# Designing a nanobody against a protein from plasmid pARN4

A phenylalanine stands in a loop near the C-terminus of our target, a protein encoded by plasmid pARN4 of Sulfolobus islandicus. An aspartate follows it, and nearby lie a largely nonpolar strand surface and a polar N-terminal tail.

Target sequence: MEQQLIIYAGARKIRKNGKYYLITIKNETMRFLNNPKYVLVVLKYENKEIPIGVREIVKRRTTNSKGVFTIYTVSIPKYLTPYLKLNNLIDKKLDVILIPFDNLEVI

Starting nanobody: QVQLVESGGGLVQAGGSLRLSCAASGFTVSNYNIYWYRQAPGKEREWVAAIFTYLGYKEYADSVKGRFTISRDNAKNTVYLQMNSLKPEDTAVYYCYVKRSGRYWGQGTQVTVSA

Structure prediction before any mutation:
């Protein structure tokens, strides 16, 4: 019997980047998922589930004195920012659940 | 044999409603993420809605949020797309889709929304 893939991507803090809030996905998690373009993201803290929806994974390349690094991020929808702030979740480690989304440029 | 058969399309005036059905055979719909896509003439096929196995989450393209609702009837092994407040830009062939070991599409059902 075939099963749909569901990945626990660890407990992660939300990062602020300018006016956006982001979640970083580790490179090994991306490799395990076979580098998807989109993913359904659900955050969990205690007994609260916070679906943030289907998000585009944005690949970024950065350079420092140690070389070139690739990071992968998903953005938090702006409408969720007030909820996250009101519940003091911006500074918490949140469990990150990823479900691959099969968004293909199909036939 | 995996099959997906869409039905319920037709001609409707703008502001009207339609319910599409996707009857599945050869697999159990509740075990898979099920997608609705659509394709308008001269355009690429685009995602419309999905229902996920994970907690039954439902997701929609921005262009249809608040107007379309995906649902599942496990007893009938069928997925539905309720389309309300239809607009001429919703005119397209609508397909249901599942990825298992391979990718499976239905033959599609035409929806035409007149002004």
């Amino acid at each position: 019997m075939e099963q749909q893939l569901i990945i626990y991507a660890g407990a992660r803090k939300i990062r602020k980047n300018g006016k956006y809030y982001l979640i970083t996905i580790k490179n090994e998690t991306m490799r395990f998922l076979n580098n998807p373009k989109y993913v359904l993201v659900v955050l969990k803290y205690e007994n609260k589930e916070i679906p943030i929806g289907v998000r585009e994974i944005v690949k970024r390349r950065t350079t420092n004195s140690k070389g070139v690094f690739t990071i992968y991020t998903v953005s938090i929808p702006k409408y969720l920012t007030p909820y996250l702030k009101l519940n003091n979740l911006i500074d918490k480690k949140l469990d990150v659940i990823l479900i691959p989304f099969d968004n293909l440029e199909v036939i | 044999q995996v099959q997906l058969v869409e039905s319920g399309g037709g001609l409707v005036q703008a502001g009207g409603s339609l319910r599409l059905s996707c009857a599945a055979s050869g697999f159990t719909v509740s075990n898979y993420n099920i997608y609705w896509y659509r394709q308008a003439p001269g355009k690429e096929r685009e995602w419309v809605a999905a229902i996920f196995t994970y907690l039954g989450y439902k997701e929609y393209a921005d262009s249809v949020k608040g107007r379309f609702t995906i649902s599942r009837d496990n007893a009938k092994n069928t997925v539905y797309l309720q389309m309300n407040s239809l607009k001429p830009e919703d005119t397209a062939v609508y397909y249901c889709y599942v990825k298992r070991s391979g990718r499976y599409w239905g033959q599609g059902t035409q929806v035409t929304v007149s002004a």

The structures and binding effects described here all come from computation, and none is measured. Numbering runs sequentially along each chain rather than following an antibody scheme. Every change is made in the nanobody, on the best design so far, and judged against that design.

Trial 1. T53P replaces a CDR2 threonine that only grazes the target's Gln4. With this change, predicted affinity increases, and Pro53 carries forward. The proline packs against Gln4, while the nanobody's Asn31 gains a backbone hydrogen bond to that residue and its Lys99 loses one. The ring may steady the loop beside the target's tail.

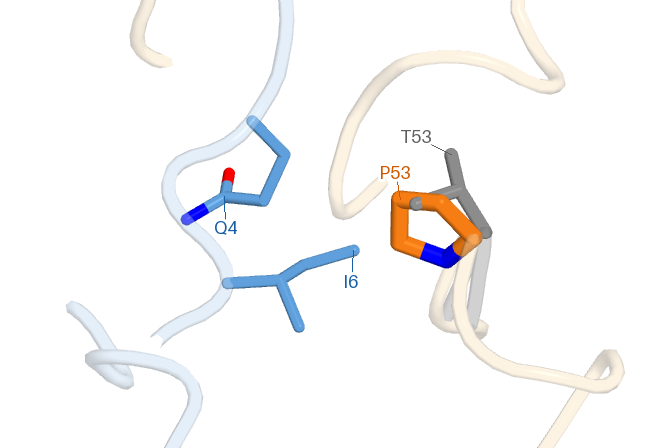
T53P beside the target's Gln4 and Ile6, with the old side chain gray, the new one orange and target residues blue. Dashes in these pictures mark polar contacts in a single prediction; the text follows the consensus of the predictions, so the two can differ.

Trial 2. Y32W and G102T come together. In CDR1, Tyr32 packs on the target's Glu2 and Gln3 and hydrogen-bonds to Glu2's backbone; Gly102 in CDR3 has no steady contact. The predicted outcome is a more stable complex, and both stay. Trp32 gives up the hydrogen bond but spans Glu2, Gln3 and Gln4, while Thr102 finds no partner. The broader ring plausibly helps, though neither change is tested alone.

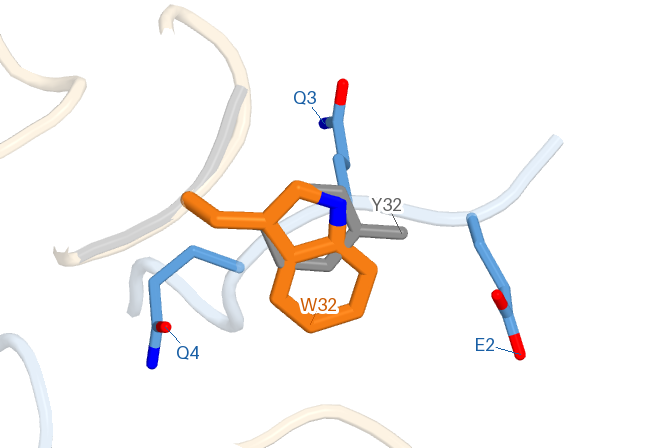
Y32W with the target's Glu2, Gln3 and Gln4.

Trial 3. Y54L and L55F alter neighbors in CDR2. Tyr54 lies against the target's Ile6, Val42, Ile97 and Ile99, and Leu55 brushes its Glu49. Modelled engagement of the target wanes, so the pair is dropped. Leu54 loses Val42, which Phe55 picks up along with Glu49. Leucine may fill this nonpolar patch less well than tyrosine.

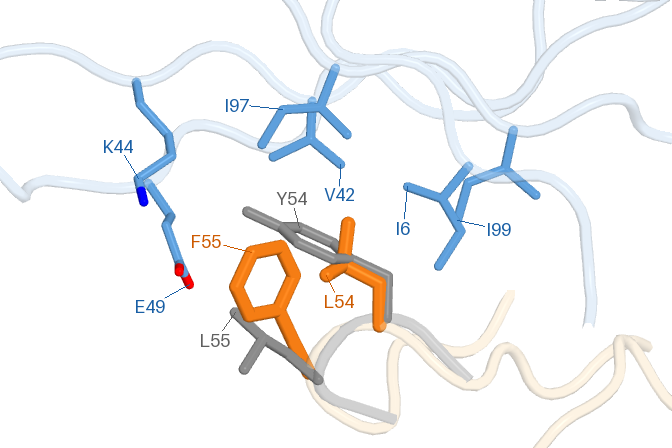
Y54L and L55F among the target's Ile6, Val42, Glu49, Ile97 and Ile99.

Trial 4. Y35K and F52L replace two aromatics. Tyr35 packs on the target's Phe101 and Asp102 and hydrogen-bonds to the latter's backbone; Phe52 touches its Leu40, Ile99 and Phe101. Per the model, the pair probably impairs recognition severely, and it is discarded. No reliable binding arrangement emerges, so new contacts cannot be read. Removing two rings from around Phe101 is a plausible cause.

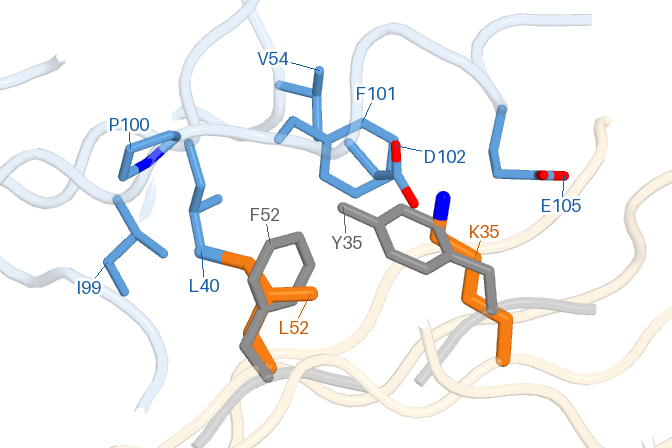
F52L and Y35K near the target's Leu40, Ile99, Phe101 and Asp102.

Trial 5. P53N and G56S change CDR2, where Pro53 rests on the target's Gln4 and Gly56 has no lasting contact. With these substitutions, predicted affinity rises, and both are kept. Asn53 hydrogen-bonds to Gln4's backbone and also reaches Ile6, while Ser56 stays clear of the target. The amide suits an exposed backbone, but the credit belongs to the pair.

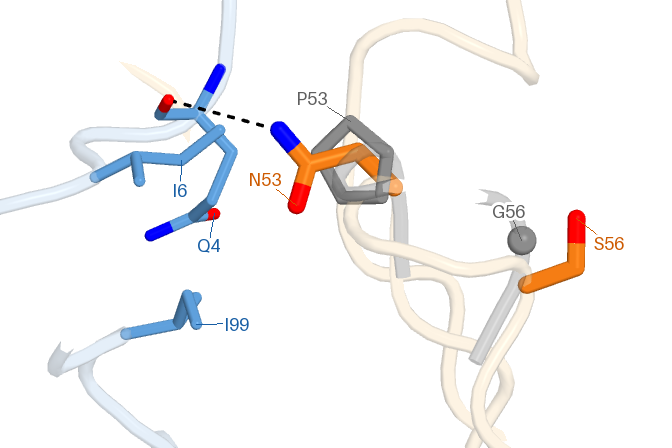
P53N and G56S with the target's Gln4, Ile6 and Ile99.

Trial 6. T28S trims a CDR1 residue with no steady contact, and N53P removes the asparagine touching the target's Gln4 and Ile6. The computed outcome is a complex about as stable as before, so neither is adopted. Pro53 touches only Gln4, and the nanobody's Asn33 regains a backbone hydrogen bond there. That may compensate, and it cautions against crediting Asn53 alone for the previous gain.

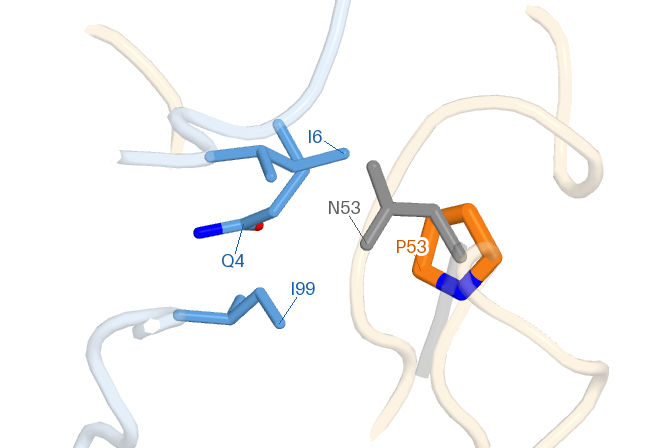
N53P beside the target's Gln4, Ile6 and Ile99.

Trial 7. N31Y and Y35W enlarge two CDR1 residues. Asn31 packs on the target's Gln3 and pairs backbones with Gln4; Tyr35 holds its Phe101 and Asp102. Predicted engagement wanes sharply, and the pair is rejected. Tyr31 keeps the old contacts and adds Met1, but Trp35 retains only Phe101. The nanobody's Tyr37 and Tyr97 also lose contacts with Asp102, making crowding at position 35 the likelier culprit.

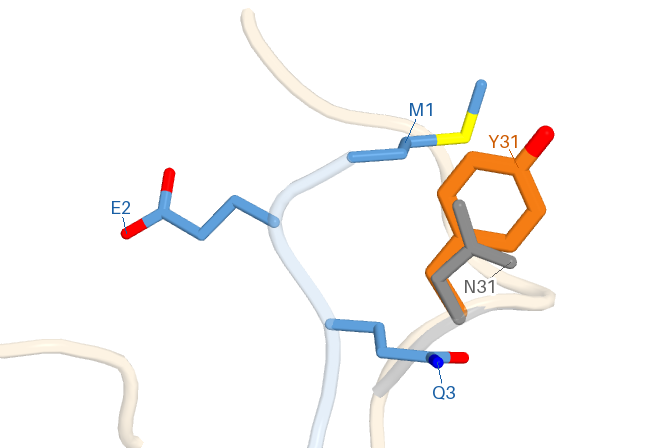
N31Y with the target's Met1, Glu2 and Gln3.

Trial 8. N31S shortens the asparagine that meets the target's Gln3 and Gln4. Per the model, recognition probably stays intact, and Asn31 remains. Serine preserves both the packing and the hydrogen bond. That bond joins two backbones, which likely explains why the side chain matters little.

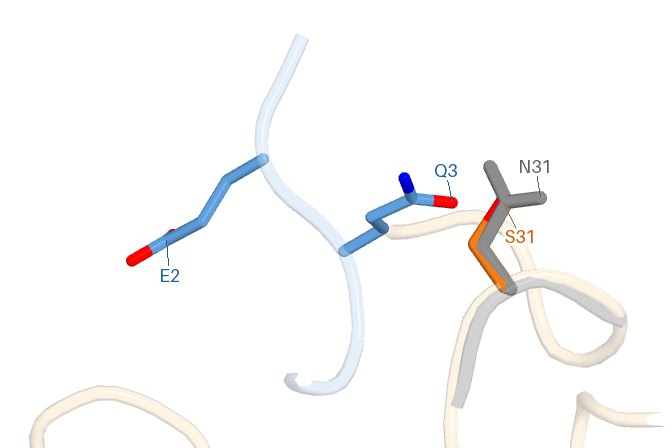
N31S next to the target's Glu2 and Gln3.

Trial 9. Y57R replaces a CDR2 ring lying across the target's Leu40, Pro51 and Gly53. With this change, affinity will probably decrease, so Tyr57 stays. Arginine keeps Leu40 and Pro51 but loses Gly53, and the nanobody's Leu55 slips off the target's Val42. A charged group may be poorly suited to this nonpolar surface.

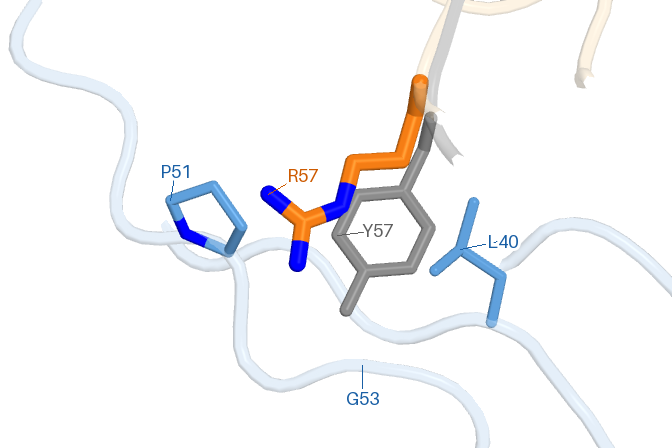
Y57R over the target's Leu40, Pro51 and Gly53.

Trial 10. L55Q and K99Q introduce glutamines. Leu55 now packs on the target's Val42 and Glu49, and Lys99 in CDR3 on its Asp102. The predicted outcome is essentially unchanged stability, and the pair is not kept. Both glutamines only skim the target, while the nanobody's Tyr57 picks up Val42 and a hydrogen bond to Glu49, perhaps covering the loss.

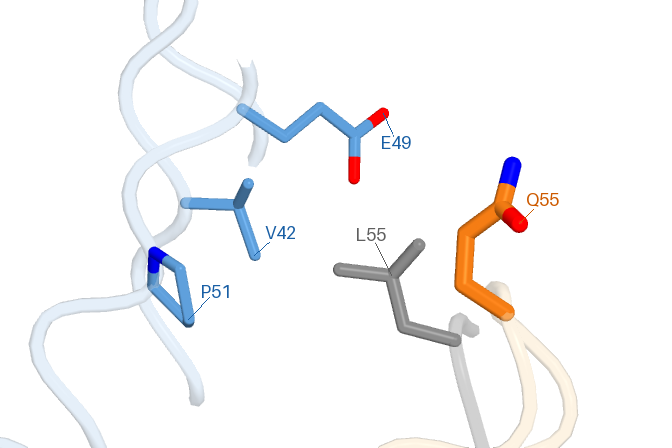
L55Q near the target's Val42, Glu49 and Pro51.

Trial 11. N33L replaces a CDR1 asparagine that packs on the target's Gln4 and hydrogen-bonds to the backbone of its Pro100. Modelled engagement falls steeply, so Asn33 is retained. Leucine touches Gln4 and Phe101, but its side chain cannot bond to Pro100. The nanobody's Phe52 also shifts away from the target's Leu40, Val54 and Phe101, suggesting that a small polar residue keeps this center in order.

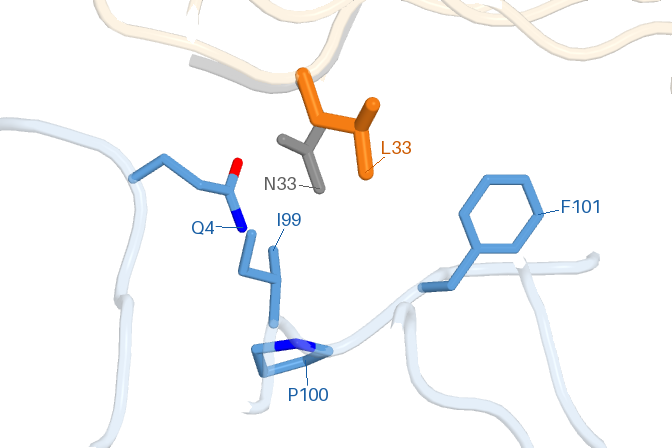
N33L among the target's Gln4, Ile99, Pro100 and Phe101.

Trial 12. L55I reshapes the side chain resting on the target's Val42 and Glu49. Per the model, recognition is probably unaffected, and Leu55 stays. Isoleucine makes the same contacts, so the exact branching seems unimportant.

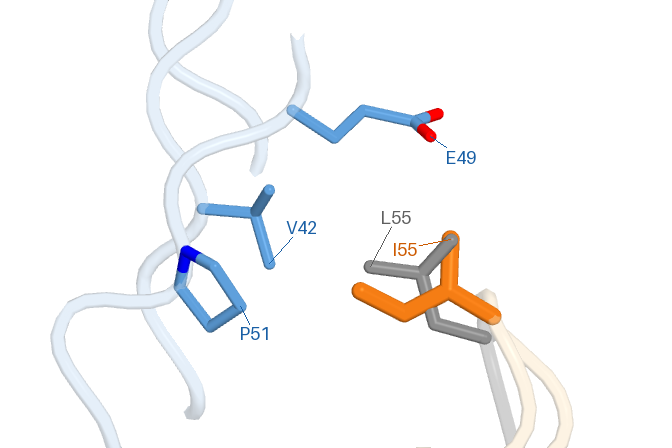
L55I beside the target's Val42, Glu49 and Pro51.

Trial 13. Y35H puts a smaller ring in place of the tyrosine against the target's Phe101 and Asp102. With histidine here, predicted affinity drops, and the change is set aside. His35 touches the target's Phe101 and Asn103 but misses Asp102, as do the nanobody's Tyr37 and Tyr97. Tyr35 appears to support its neighbors' grip as well as its own.

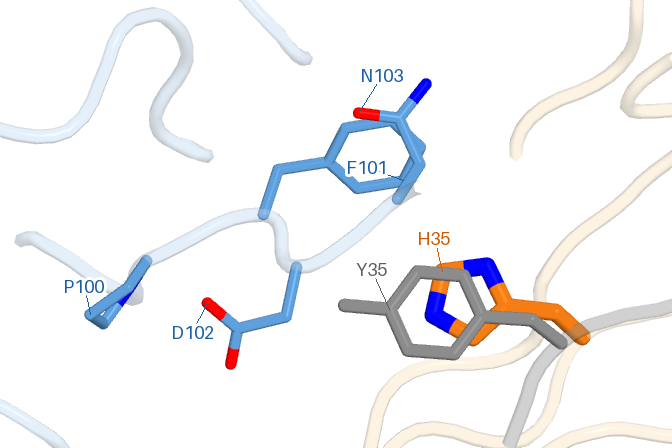
Y35H with the target's Phe101, Asp102 and Asn103.

Trial 14. N53W and R103F add aromatics. Asn53 meets the target's Gln4 and Ile6, while Arg103 in CDR3 forms a salt bridge with its Asp102 and packs on Leu104. The computed outcome is a less stable complex, so both are dropped. Trp53 keeps the old contacts and adds Gln3, but Phe103 has no steady partner. The lost salt bridge is the likelier cause, though it is not isolated.

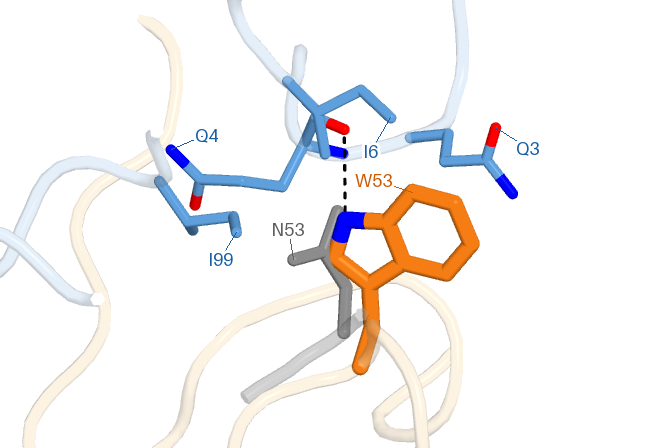
N53W against the target's Gln3, Gln4 and Ile6.

Trial 15. E59R reverses the charge of a CDR2 residue touching the target's Val54. Predicted engagement weakens, and Glu59 stays. Arginine adds the target's Leu40 and Gly53, while the nanobody's Tyr57 loses Gly53 and its Leu55 loses Val42. The wider reach may come at its neighbors' expense, or the positive charge may be unwelcome.

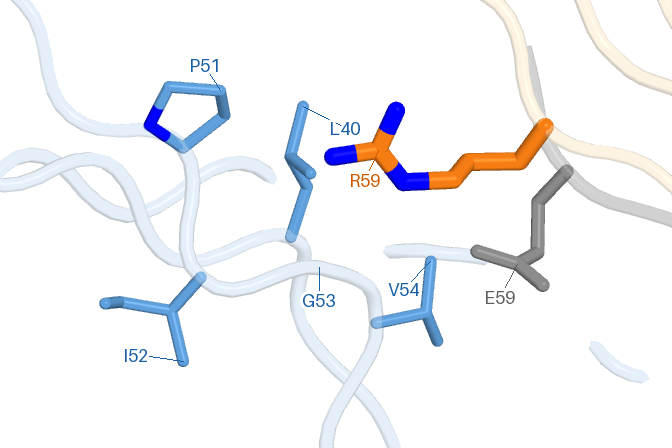
E59R by the target's Leu40, Gly53 and Val54.

Trial 16. A50F enlarges a CDR2 alanine that lies just within reach of the target's Phe101. Per the model, this probably impairs recognition greatly, so Ala50 remains. The new ring packs on the target's Val54 and Phe101, but the nanobody's Trp47 loses Phe101 and its Asn53 loses the hydrogen bond to Gln4. Alanine seems to leave room that the target's ring needs.

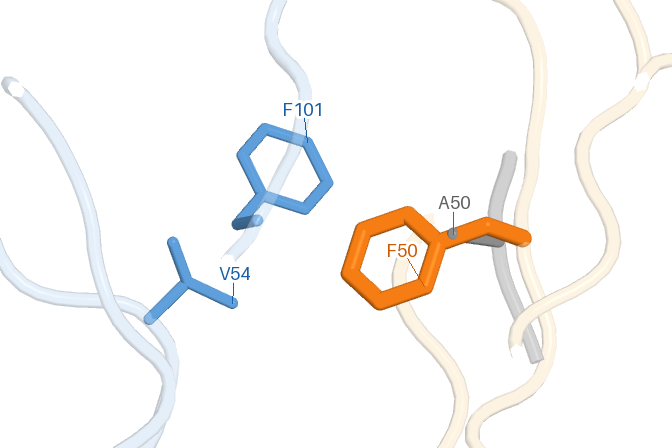
A50F facing the target's Val54 and Phe101.

Trial 17. N31L and Y57I replace the residues meeting the target's Gln3 and Gln4, and its Leu40, Pro51 and Gly53, respectively. With both, predicted affinity stays about put, and neither carries forward. Leu31 keeps the backbone bond and adds Met1. Ile57 loses Gly53 just as arginine did, hinting that charge was the earlier problem, although Leu31 could mask a cost.

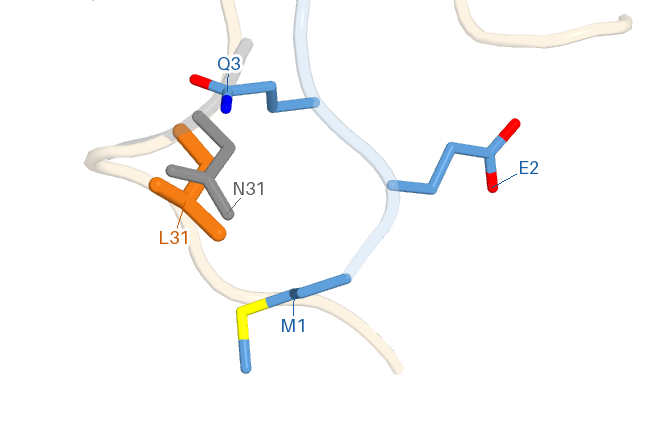
N31L beside the target's Met1, Glu2 and Gln3.

Trial 18. Y35K, now alone, replaces the tyrosine on the target's Phe101 and Asp102. The predicted outcome is a destabilized complex, and Tyr35 stays. Lysine keeps the Phe101 contact and the backbone hydrogen bond, but neither it nor the nanobody's Tyr97 packs on Asp102. All three replacements here lose that packing, so tyrosine's shape likely matters beyond its hydrogen bond. The milder loss suggests F52L contributed in trial 4, though the backgrounds differ.

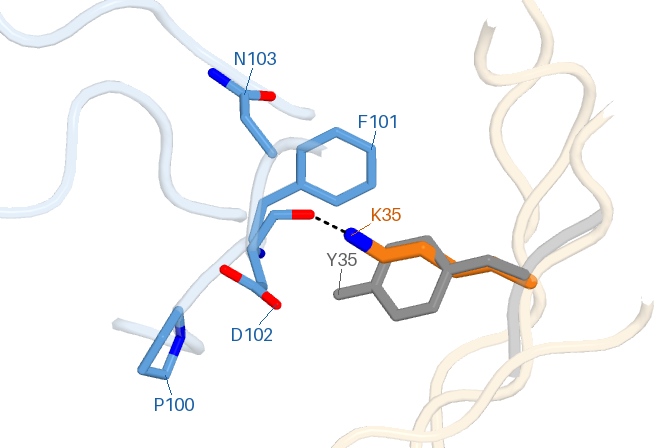
Y35K with the target's Pro100, Phe101 and Asp102.

The best design overall comes from trial 5. It carries Y32W, T53N, G56S and G102T, has a confidently modelled interface, and is predicted to bind far better than the start.

Final nanobody: QVQLVESGGGLVQAGGSLRLSCAASGFTVSNWNIYWYRQAPGKEREWVAAIFNYLSYKEYADSVKGRFTISRDNAKNTVYLQMNSLKPEDTAVYYCYVKRSTRYWGQGTQVTVSA

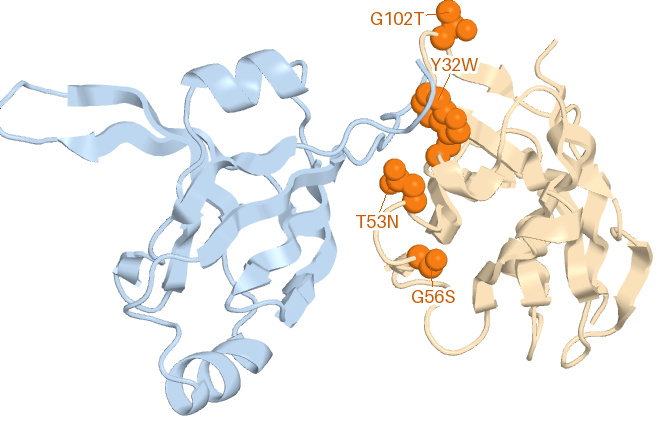
The final complex, with the target pale blue, the nanobody pale orange and side chains that differ from the start as orange spheres.

What does this target want? The predictions favor surrounding its Phe101 with the nanobody's Tyr35, Trp47 and Phe52, with a small Ala50 leaving space and a polar Asn33 reaching the adjacent backbone. The target's Asp102 is best served by the nanobody's Tyr35, Tyr37 and Tyr97, probably helped by Arg103's salt bridge.

On the target's strands, the favored designs place a tyrosine at nanobody position 54 and an uncharged, hydrophobic side chain at 57. Along its tail, they use tryptophan at 32 and asparagine or proline at 53, while positions 31 and 55 tolerate some variety. The predictions argue against bulk at 50, leucine at 33, arginine at 57 or 59, and every replacement tried for Tyr35.